User: The target is the bacterial Activator of Hsp90 ATPase homologue 1/2-like C-terminal domain-containing protein.

Target sequence: MTDTTFVYVIYMATTPEKLWEALTSSDFTEKYFFGSKIESDWHEGSTITYSRNGQVSDYGTIQKCEPYRLLSFTWTYVADQASRERPSLVTFELKPMDSTTVKLTLKHENLVPADLVDQEDTFEGLNNGWPAILSNLKSLLETGRTLPPISL

Starting minibinder: SIPDEIAKAFEEKIQSFNEEQLKEILEELRIIIKTLDMVIYAAQQGGEYFSNPLARMLSEMSEEQLLVLLKLSLTLYNLAAKRLKEVREENQ

Here is the predicted structure of the unmutated complex.
């Protein structure tokens, strides 16, 4: 099994505090993250879950939580739990570039090749899902609205 | 309910499955669950998801039907996953 890493870097016209709120508040995640509500106690060792449609869709454990700077947690999609030998690892790093702009780095590690889908016009695969999610997050923070619905 | 009856029948049936059969069922359920996730999301956004024949078929169903099917599929997945763990422990 080959370890695979996905990295995505995006710049947003926001503050570290507002971006942190958007990453950790269910009211925000529901808007930009495929309708999913995030929940956690927000300290190392706590459970973190994403839920949509009345079901937990993804779950993990907080590895690092440094407000306004760094959030890291393990990640398991519920339909992968029986087949995956270890959870993947999501890390968000927030770096203020100036008073108006934050650089967000997403790093998703401990992946398998099947987690990345070499296909256009799909939300399948982390390499297609994460950019869609983060593009919505950027739009929401900069304009107050997510992007118009995209049909695929 | 019909979903409860299906889950019970499924649980009884998989008692006779070996590890290979359980892995096959889990992979099939994984595909169904992933496809349901995308079809439901697309429908909620006012769009469509037609990436494969299963997605096209599921897109004909109402959101309510899709949500029932998603919940059932997750239940079946969890039953098969639990049984796989039991079978692996029995084979040690």
């Amino acid at each position: 099994m080959t370890d695979t890493t996905f990295v995505y870097v995006i710049y947003m016209a926001t503050t570290p505090e507002k971006l942190w709120e958007a990453l950790t508040s269910s009211d925000f995640t529901e808007k930009y993250f495929f309708g999913s509500k995030i929940e956690s106690d927000w300290h190392e060792g706590s459970t973190i879950t994403y839920s949509r449609n009345g079901q937990v869709s993804d779950y993990g454990t907080i590895q690092k939580c440094e407000p306004y700077r760094l959030l890291s947690f393990t990640w398991t999609y519920v339909a992968d739990q029986a087949s995956r030998e270890r959870p993947s690892l999501v890390t968000f790093e927030l770096k203020p570039m100036d008073s108006t702009t934050v650089k967000l780095t997403l790093k998703h590690e401990n992946l398998v090749p099947a987690d990345l889908v070499d296909q256009e016009d799909t939300f399948e695969g982390l390499n297609n899902g994460w950019p869609a999610i983060l593009s919505n997050l950027k739009s929401l923070l900069e304009t107050g609205r997510t992007l118009p619905p995209i049909s695929l | 309910s019909i979903p409860d009856e299906i889950a019970k029948a499924f649980e009884e049936k998989i008692q006779s499955f070996n590890e290979e059969q359980l892995k096959e069922i889990l992979e099939e359920l994984r595909i169904i669950i992933k496809t349901l996730d995308m079809v439901i999301y697309a429908a909620q956004q006012g769009g469509e998801y037609f990436s494969n024949p299963l997605a096209r078929m599921l897109s004909e169903m109402s959101e309510e039907q899709l949500l029932v099917l998603l919940k059932l599929s997750l239940t079946l997945y969890n039953l098969a996953a639990k049984r796989l763990k039991e079978v692996r422990e029995e084979n040690q």

The structures and binding effects here are model predictions, so experiments might show something different.

After D37N and L67I, how well is this binder expected to bind?

Expert: Probably far less well than before. Asp37, on binder helix 2, forms a salt bridge with target Arg52 and a hydrogen bond with target Tyr77, whereas neutral Asn37 only grazes them. Binder Ile67 rests against target Asn53 as leucine does, so the lost charge is the likelier cause. The starting design remains the baseline.

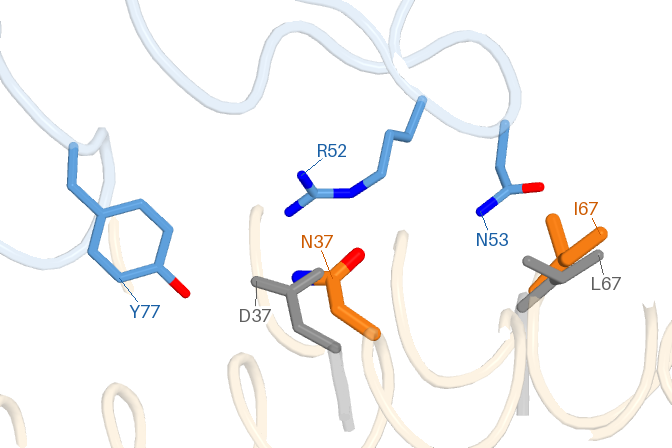
D37N and L67I beside target Arg52, Asn53 and Tyr77, with old side chains gray, new ones orange and target residues blue. Dashes in these pictures mark polar contacts in a single prediction; the text goes by what most predictions agree on, which may be fewer bonds.

User: What do Q45E and L74M do to predicted affinity?

Expert: They reduce it sharply. Binder positions 45 and 74 still meet target Pro149 and Gln55, respectively. The binder loop loses hydrogen bonds from Glu48 to target Leu152 and from Tyr49 to target Glu124, but these changes do not clearly explain so large a drop.

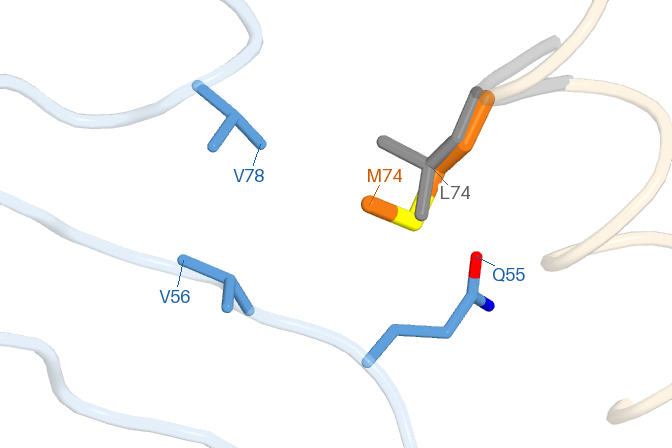
L74M near target Gln55, Val56 and Val78.

User: Is it true, as my colleague thinks, that the R30E and S51Q variant is predicted to bind more poorly than the baseline?

Expert: Yes, far more poorly. In the baseline, binder Arg30 lies against target Ala79 and pairs with target Asp80, while binder Ser51 only brushes target Glu124. The variant cannot be placed reliably on the target. Glutamate facing an aspartate plausibly turns attraction into repulsion, though S51Q may contribute.

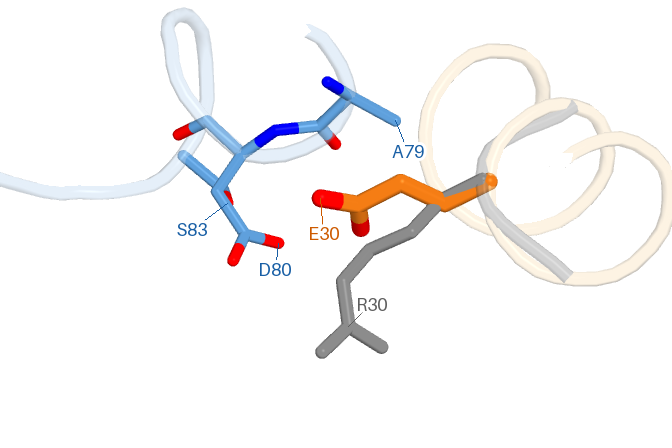
R30E overlaid on the baseline pose, with target Ala79, Asp80 and Ser83.

User: If the L26V and Q45M variant were made, would it lose grip on the target?

Expert: Yes, its grip is predicted to loosen greatly. Binder Leu26 sits against target Ala82, which the shorter valine hardly reaches, and binder Tyr77 loses its packing there too. Binder Met45 keeps contact with target Pro149, but the backbone bond between binder Glu48 and target Leu152 disappears. Poorer packing around target Ala82 may be part of the cost.

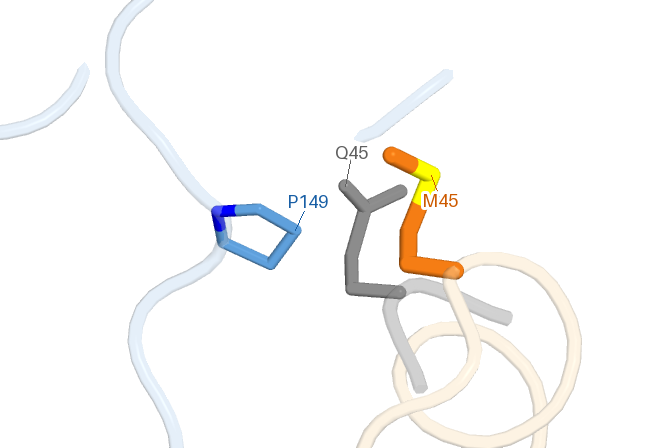
Q45M beside target Pro149.

User: How well does the binder bind after D37Y and L84K?

Expert: Probably much less well, and no dependable bound structure emerges. Tyrosine at binder position 37 is bulky and lacks the charge that pairs with target Arg52. Since binder Leu84 only skims target Ala82, the missing acid is again the stronger suspect.

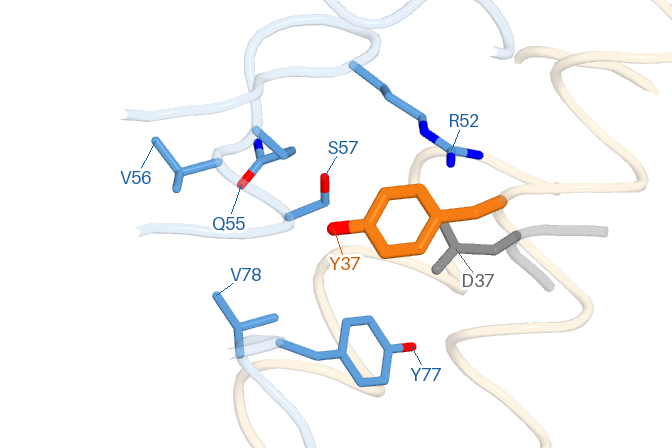
D37Y among target Arg52, Gln55, Ser57 and Tyr77.

User: What happens to affinity with I40S and Q45N?

Expert: Predicted affinity falls steeply. Binder Ile40 lightly touches target Asn53, while Ser40 has no stable partner. Binder Asn45, shorter than glutamine, only grazes target Pro149 and Ile150, and binder Tyr77 stops packing against target Ala82. Both new residues are also poorer helix formers, so they might unsettle helix 2.

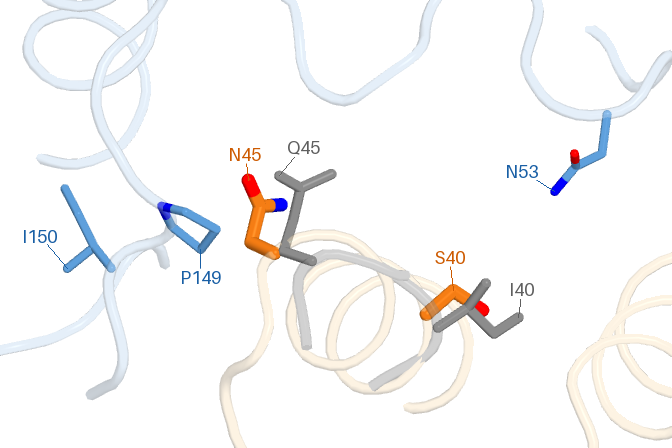
Q45N and I40S with target Asn53, Pro149 and Ile150.

User: My colleague expects E48S with K82D to bind more poorly than the baseline. Is that so?

Expert: No, predicted binding is comparable. Binder Ser48 still hydrogen-bonds to the backbone of target Leu152, and binder position 82 has no lasting contact with either charge. Target Glu124 loses its hydrogen bond to binder Tyr49 but gains a salt bridge with binder Lys34, perhaps an even trade. Neither replacement is kept.

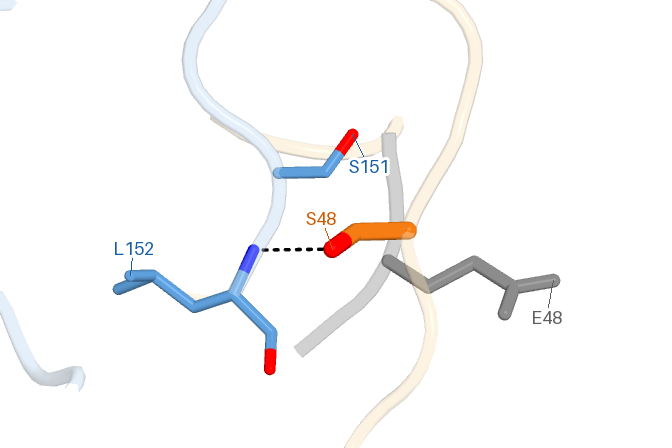
E48S beside target Ser151 and Leu152.

User: Would F50M with L74V loosen the binder's grip?

Expert: No, the modelled grip stays about the same. Binder Val74 still meets target Gln55, suggesting that a smaller hydrophobic residue suffices. Where binder Phe50 just brushes target Leu152, Met50 and its neighbor Ser51 form backbone hydrogen bonds with it. Binder Tyr49 also leans on that leucine but loses its bond to target Glu124. The baseline is unchanged.

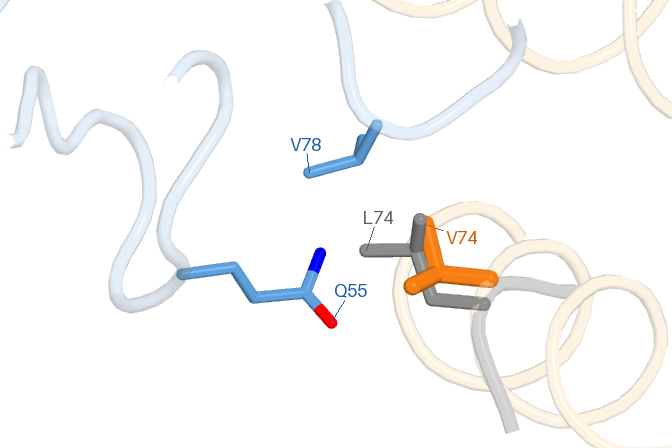
L74V beside target Gln55 and Val78.

User: After D37E and G47A, how well does it bind?

Expert: Probably better than before, and this variant becomes the baseline. Binder Glu37 keeps the salt bridge to target Arg52 and the hydrogen bond to target Tyr77, and now also packs against that tyrosine. Binder Ala47 gives up glycine's faint contact with target Ser151.

Elsewhere, binder Arg30 and Lys34 engage target Glu124, and binder Tyr41 reaches target Phe123, while the hydrogen bonds from binder Glu48 and Tyr49 disappear. A longer acid may seat helix 2 better, although this step does not separate the two replacements.

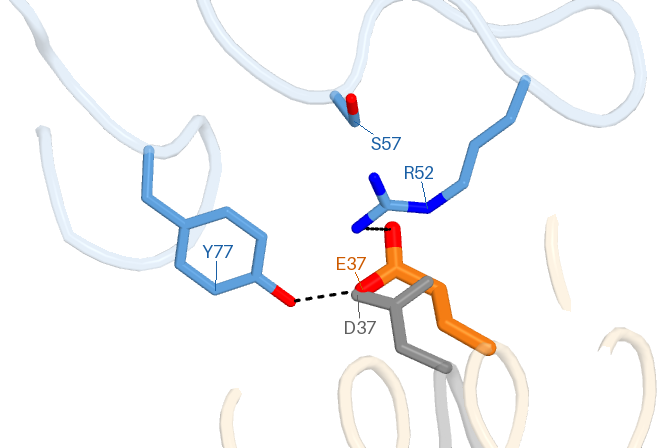
D37E with target Arg52, Ser57 and Tyr77.

User: What do R30L and Q45W do to affinity?

Expert: They are predicted to reduce it greatly, leaving no trustworthy bound arrangement. Leucine cannot reproduce the salt bridges from binder Arg30 to target Asp80 and Glu124. Tryptophan may also be too large where binder Gln45 meets target Pro149.

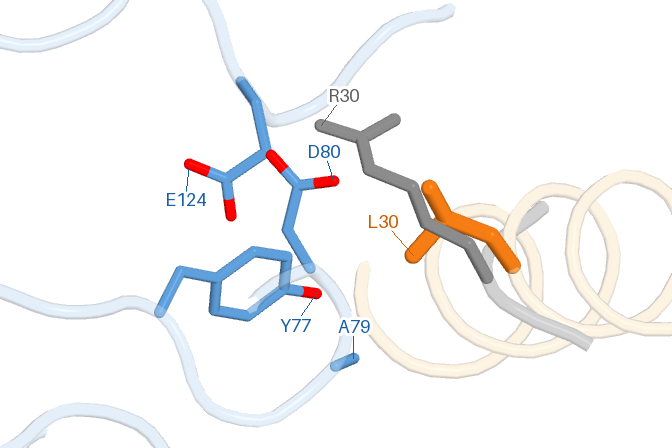
R30L near target Tyr77, Ala79, Asp80 and Glu124.

User: Does L26F with Y41G bind more poorly than the baseline, as my colleague expects?

Expert: Yes, the prediction is far poorer, and the binder's placement is uncertain. Glycine removes the ring that binder Tyr41 lays against target Phe34 and Phe123, and it tends to destabilize helices. Binder Phe26 could also crowd target Ala82 where leucine fits, so either replacement might be responsible.

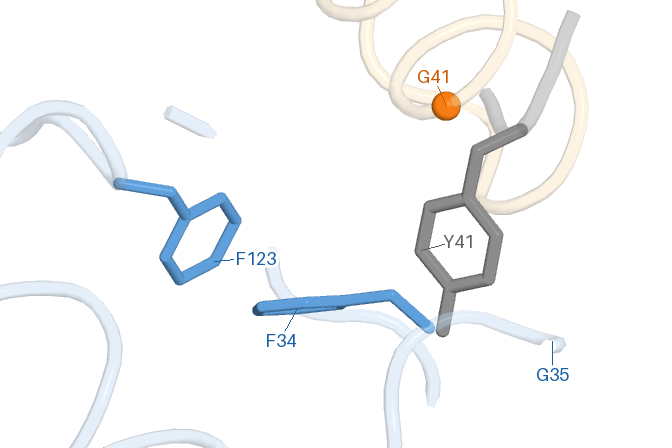
Y41G beside target Phe34, Gly35 and Phe123.

User: If R30E and Y41K were made together, would the binder lose grip?

Expert: Yes, it is expected to lose a great deal. No convincing complex is found, but the baseline contacts suggest two problems. Binder Glu30 would face the acidic target Asp80 and Glu124, and binder Lys41 would bring a charge to target Phe34 and Phe123 in place of an aromatic ring.

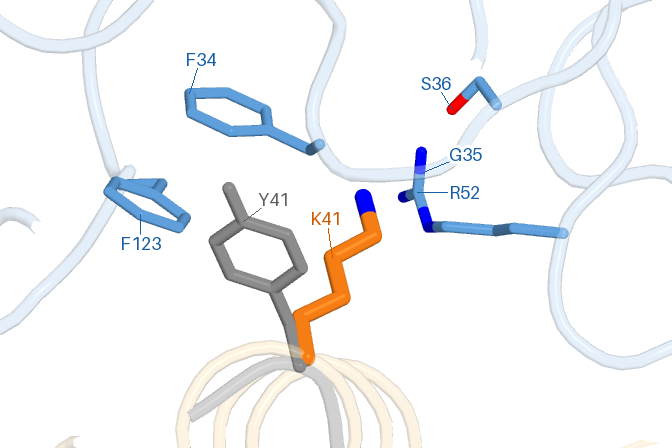
Y41K overlaid on the baseline pose, with target Phe34, Gly35, Arg52 and Phe123.

User: With R30L and Y49G, how well does it bind?

Expert: Probably far less well, with no reliable pose to inspect. Binder Tyr49 only skims target Leu152, so the lost salt bridges of binder Arg30 seem the likelier cause, though glycine could also slacken the loop. Every step that removes this arginine has fared badly, whatever accompanies it.

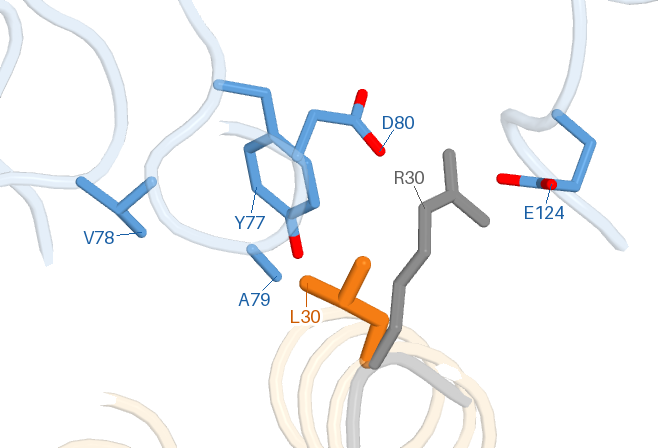
R30L overlaid on the baseline pose, with target Tyr77, Ala79, Asp80 and Glu124.

User: How do I40T and Y77E affect affinity?

Expert: Computed affinity drops a long way, and the bound position is unresolved. Binder Tyr77, on helix 4, lies against target Ala79, Gln81 and Ala82 and hydrogen-bonds to the backbone of both alanines. Glutamate would remove that ring and put an acid near target Asp80. This probably matters more than altering the light contact of binder Ile40 with target Asn53.

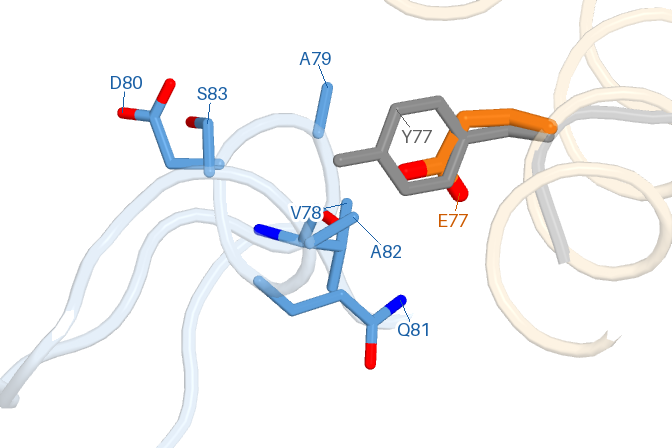
Y77E overlaid on the baseline pose, with target Ala79, Asp80, Gln81 and Ala82.

User: My colleague expects M38F with L84Y to bind more poorly than the baseline. Do the predictions agree?

Expert: No, it is predicted to bind more strongly, and both replacements join the baseline. Binder Met38 contacts target Thr122 and Leu152, and Phe38 keeps these while adding target Asp121 and Phe123. Binder Tyr84, like leucine, only grazes target Ala82.

Binder Arg30 now rests on target Tyr77, and binder Lys34 gains hydrogen bonds with target Tyr77 and Gln119, although binder Ser51 loses one to target Asp121. The broad ring at position 38 plausibly fits this target loop better, but it is not tested alone.

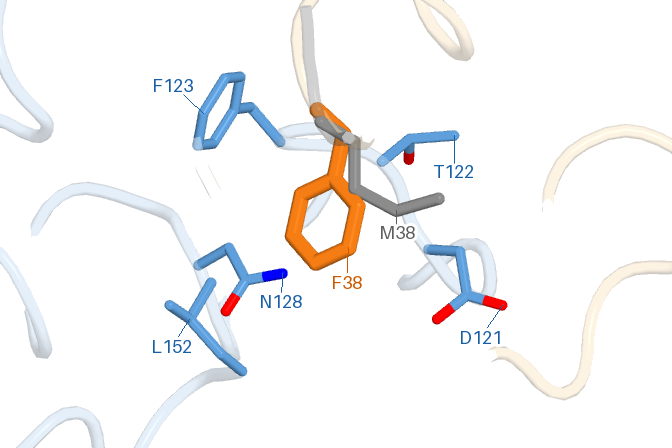
M38F among target Asp121, Thr122, Phe123, Asn128 and Leu152.

User: Would a variant with E37N and L74N lose grip?

Expert: Yes, its predicted grip is much looser. Binder Asn37 scarcely reaches target Arg52 and Tyr77, giving up the salt bridge and hydrogen bond, and binder Arg30 loses target Tyr77 and Glu124. Binder Asn74 exchanges leucine's packing for a hydrogen bond to target Gln55, which apparently cannot compensate. This again suggests that position 37 needs an acid.

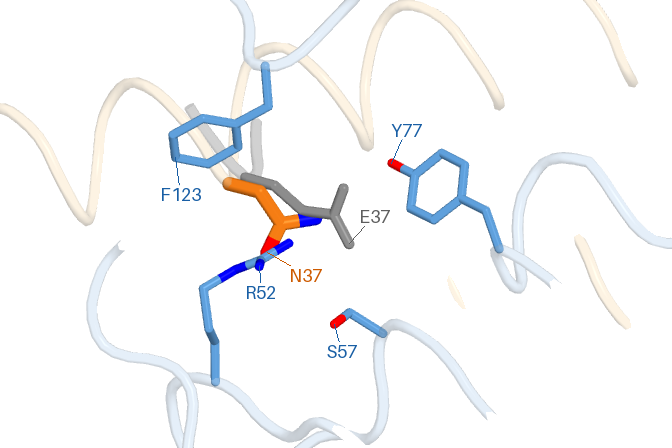
E37N with target Arg52, Ser57, Tyr77 and Phe123.

User: After K34L and T35R, how well does it bind?

Expert: Probably about as well as before, so the baseline stays. Binder Leu34 still lies against target Tyr77 but lacks lysine's hydrogen bond to target Gln119 and salt bridge to target Glu124. Binder Arg35 now pairs with that glutamate, whereas threonine only brushes target Asp121 and Thr122. The binder shifts, moving its Phe38 off target Asp121 and onto target Phe34 and Glu124. The relocated positive charge may cover the loss.

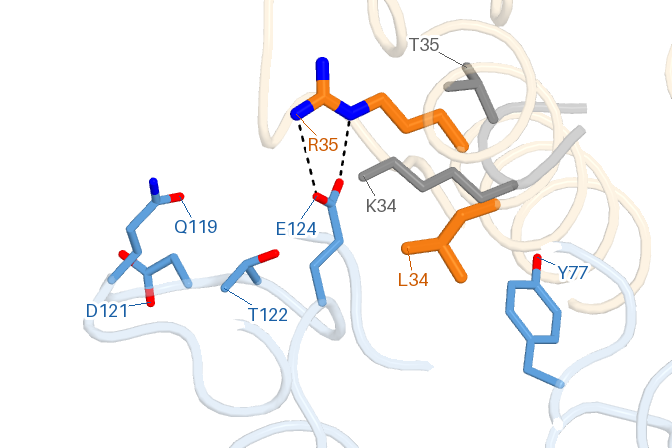
K34L and T35R with target Tyr77, Gln119, Asp121, Thr122 and Glu124.

User: What do I33E and A55S do to affinity?

Expert: They lower predicted affinity severely, and no credible pose remains. Binder Ile33 covers target Ala79, a small nonpolar surface that probably suits a charged glutamate poorly. Binder Ala55, on helix 3, sits against target Asp121, and serine might disturb that fit too.

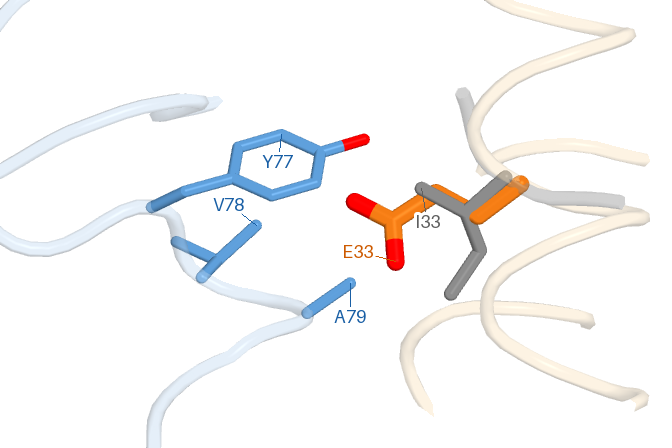
I33E overlaid on the baseline pose, with target Tyr77, Val78 and Ala79.

User: Which design comes out best overall?

Expert: The one carrying D37E, M38F, G47A and L84Y. It is predicted to bind far better than the start, with a confidently modelled interface.

Final sequence: SIPDEIAKAFEEKIQSFNEEQLKEILEELRIIIKTLEFVIYAAQQGAEYFSNPLARMLSEMSEEQLLVLLKLSLTLYNLAAKRYKEVREENQ

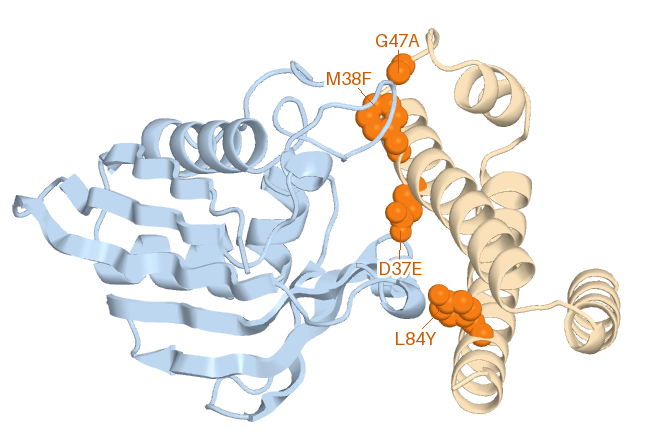
The whole final complex, with the target pale blue, the binder pale orange and side chains that differ from the start as orange spheres.

User: What does this target want from a binder?

Expert: The predictions favor a helix 2 that combines matched charges with aromatic packing, though the paired replacements make each position's role an inference. Binder position 30 appears to need a positive side chain such as arginine for target Asp80 and Glu124. Position 37 calls for an acid, probably best glutamate, facing target Arg52 and Tyr77. Binder Phe38 and Tyr41 supply rings against target Phe123 and Leu152.

Around target Ala79 to Ala82, the predictions favor keeping the binder's nonpolar Leu26 and Ile33, along with its Tyr77, which both packs and hydrogen-bonds. Binder Gln45 is also best left alone, since every variant replacing it fares badly. There is more latitude at binder positions 48, 50 and 82, valine is tolerated at 74, and the positive charge at 34 can apparently move to 35.

The changes to avoid are neutralizing or reversing the charge at 30, removing the acid at 37, stripping the rings from 41 or 77, and placing a charge at 33.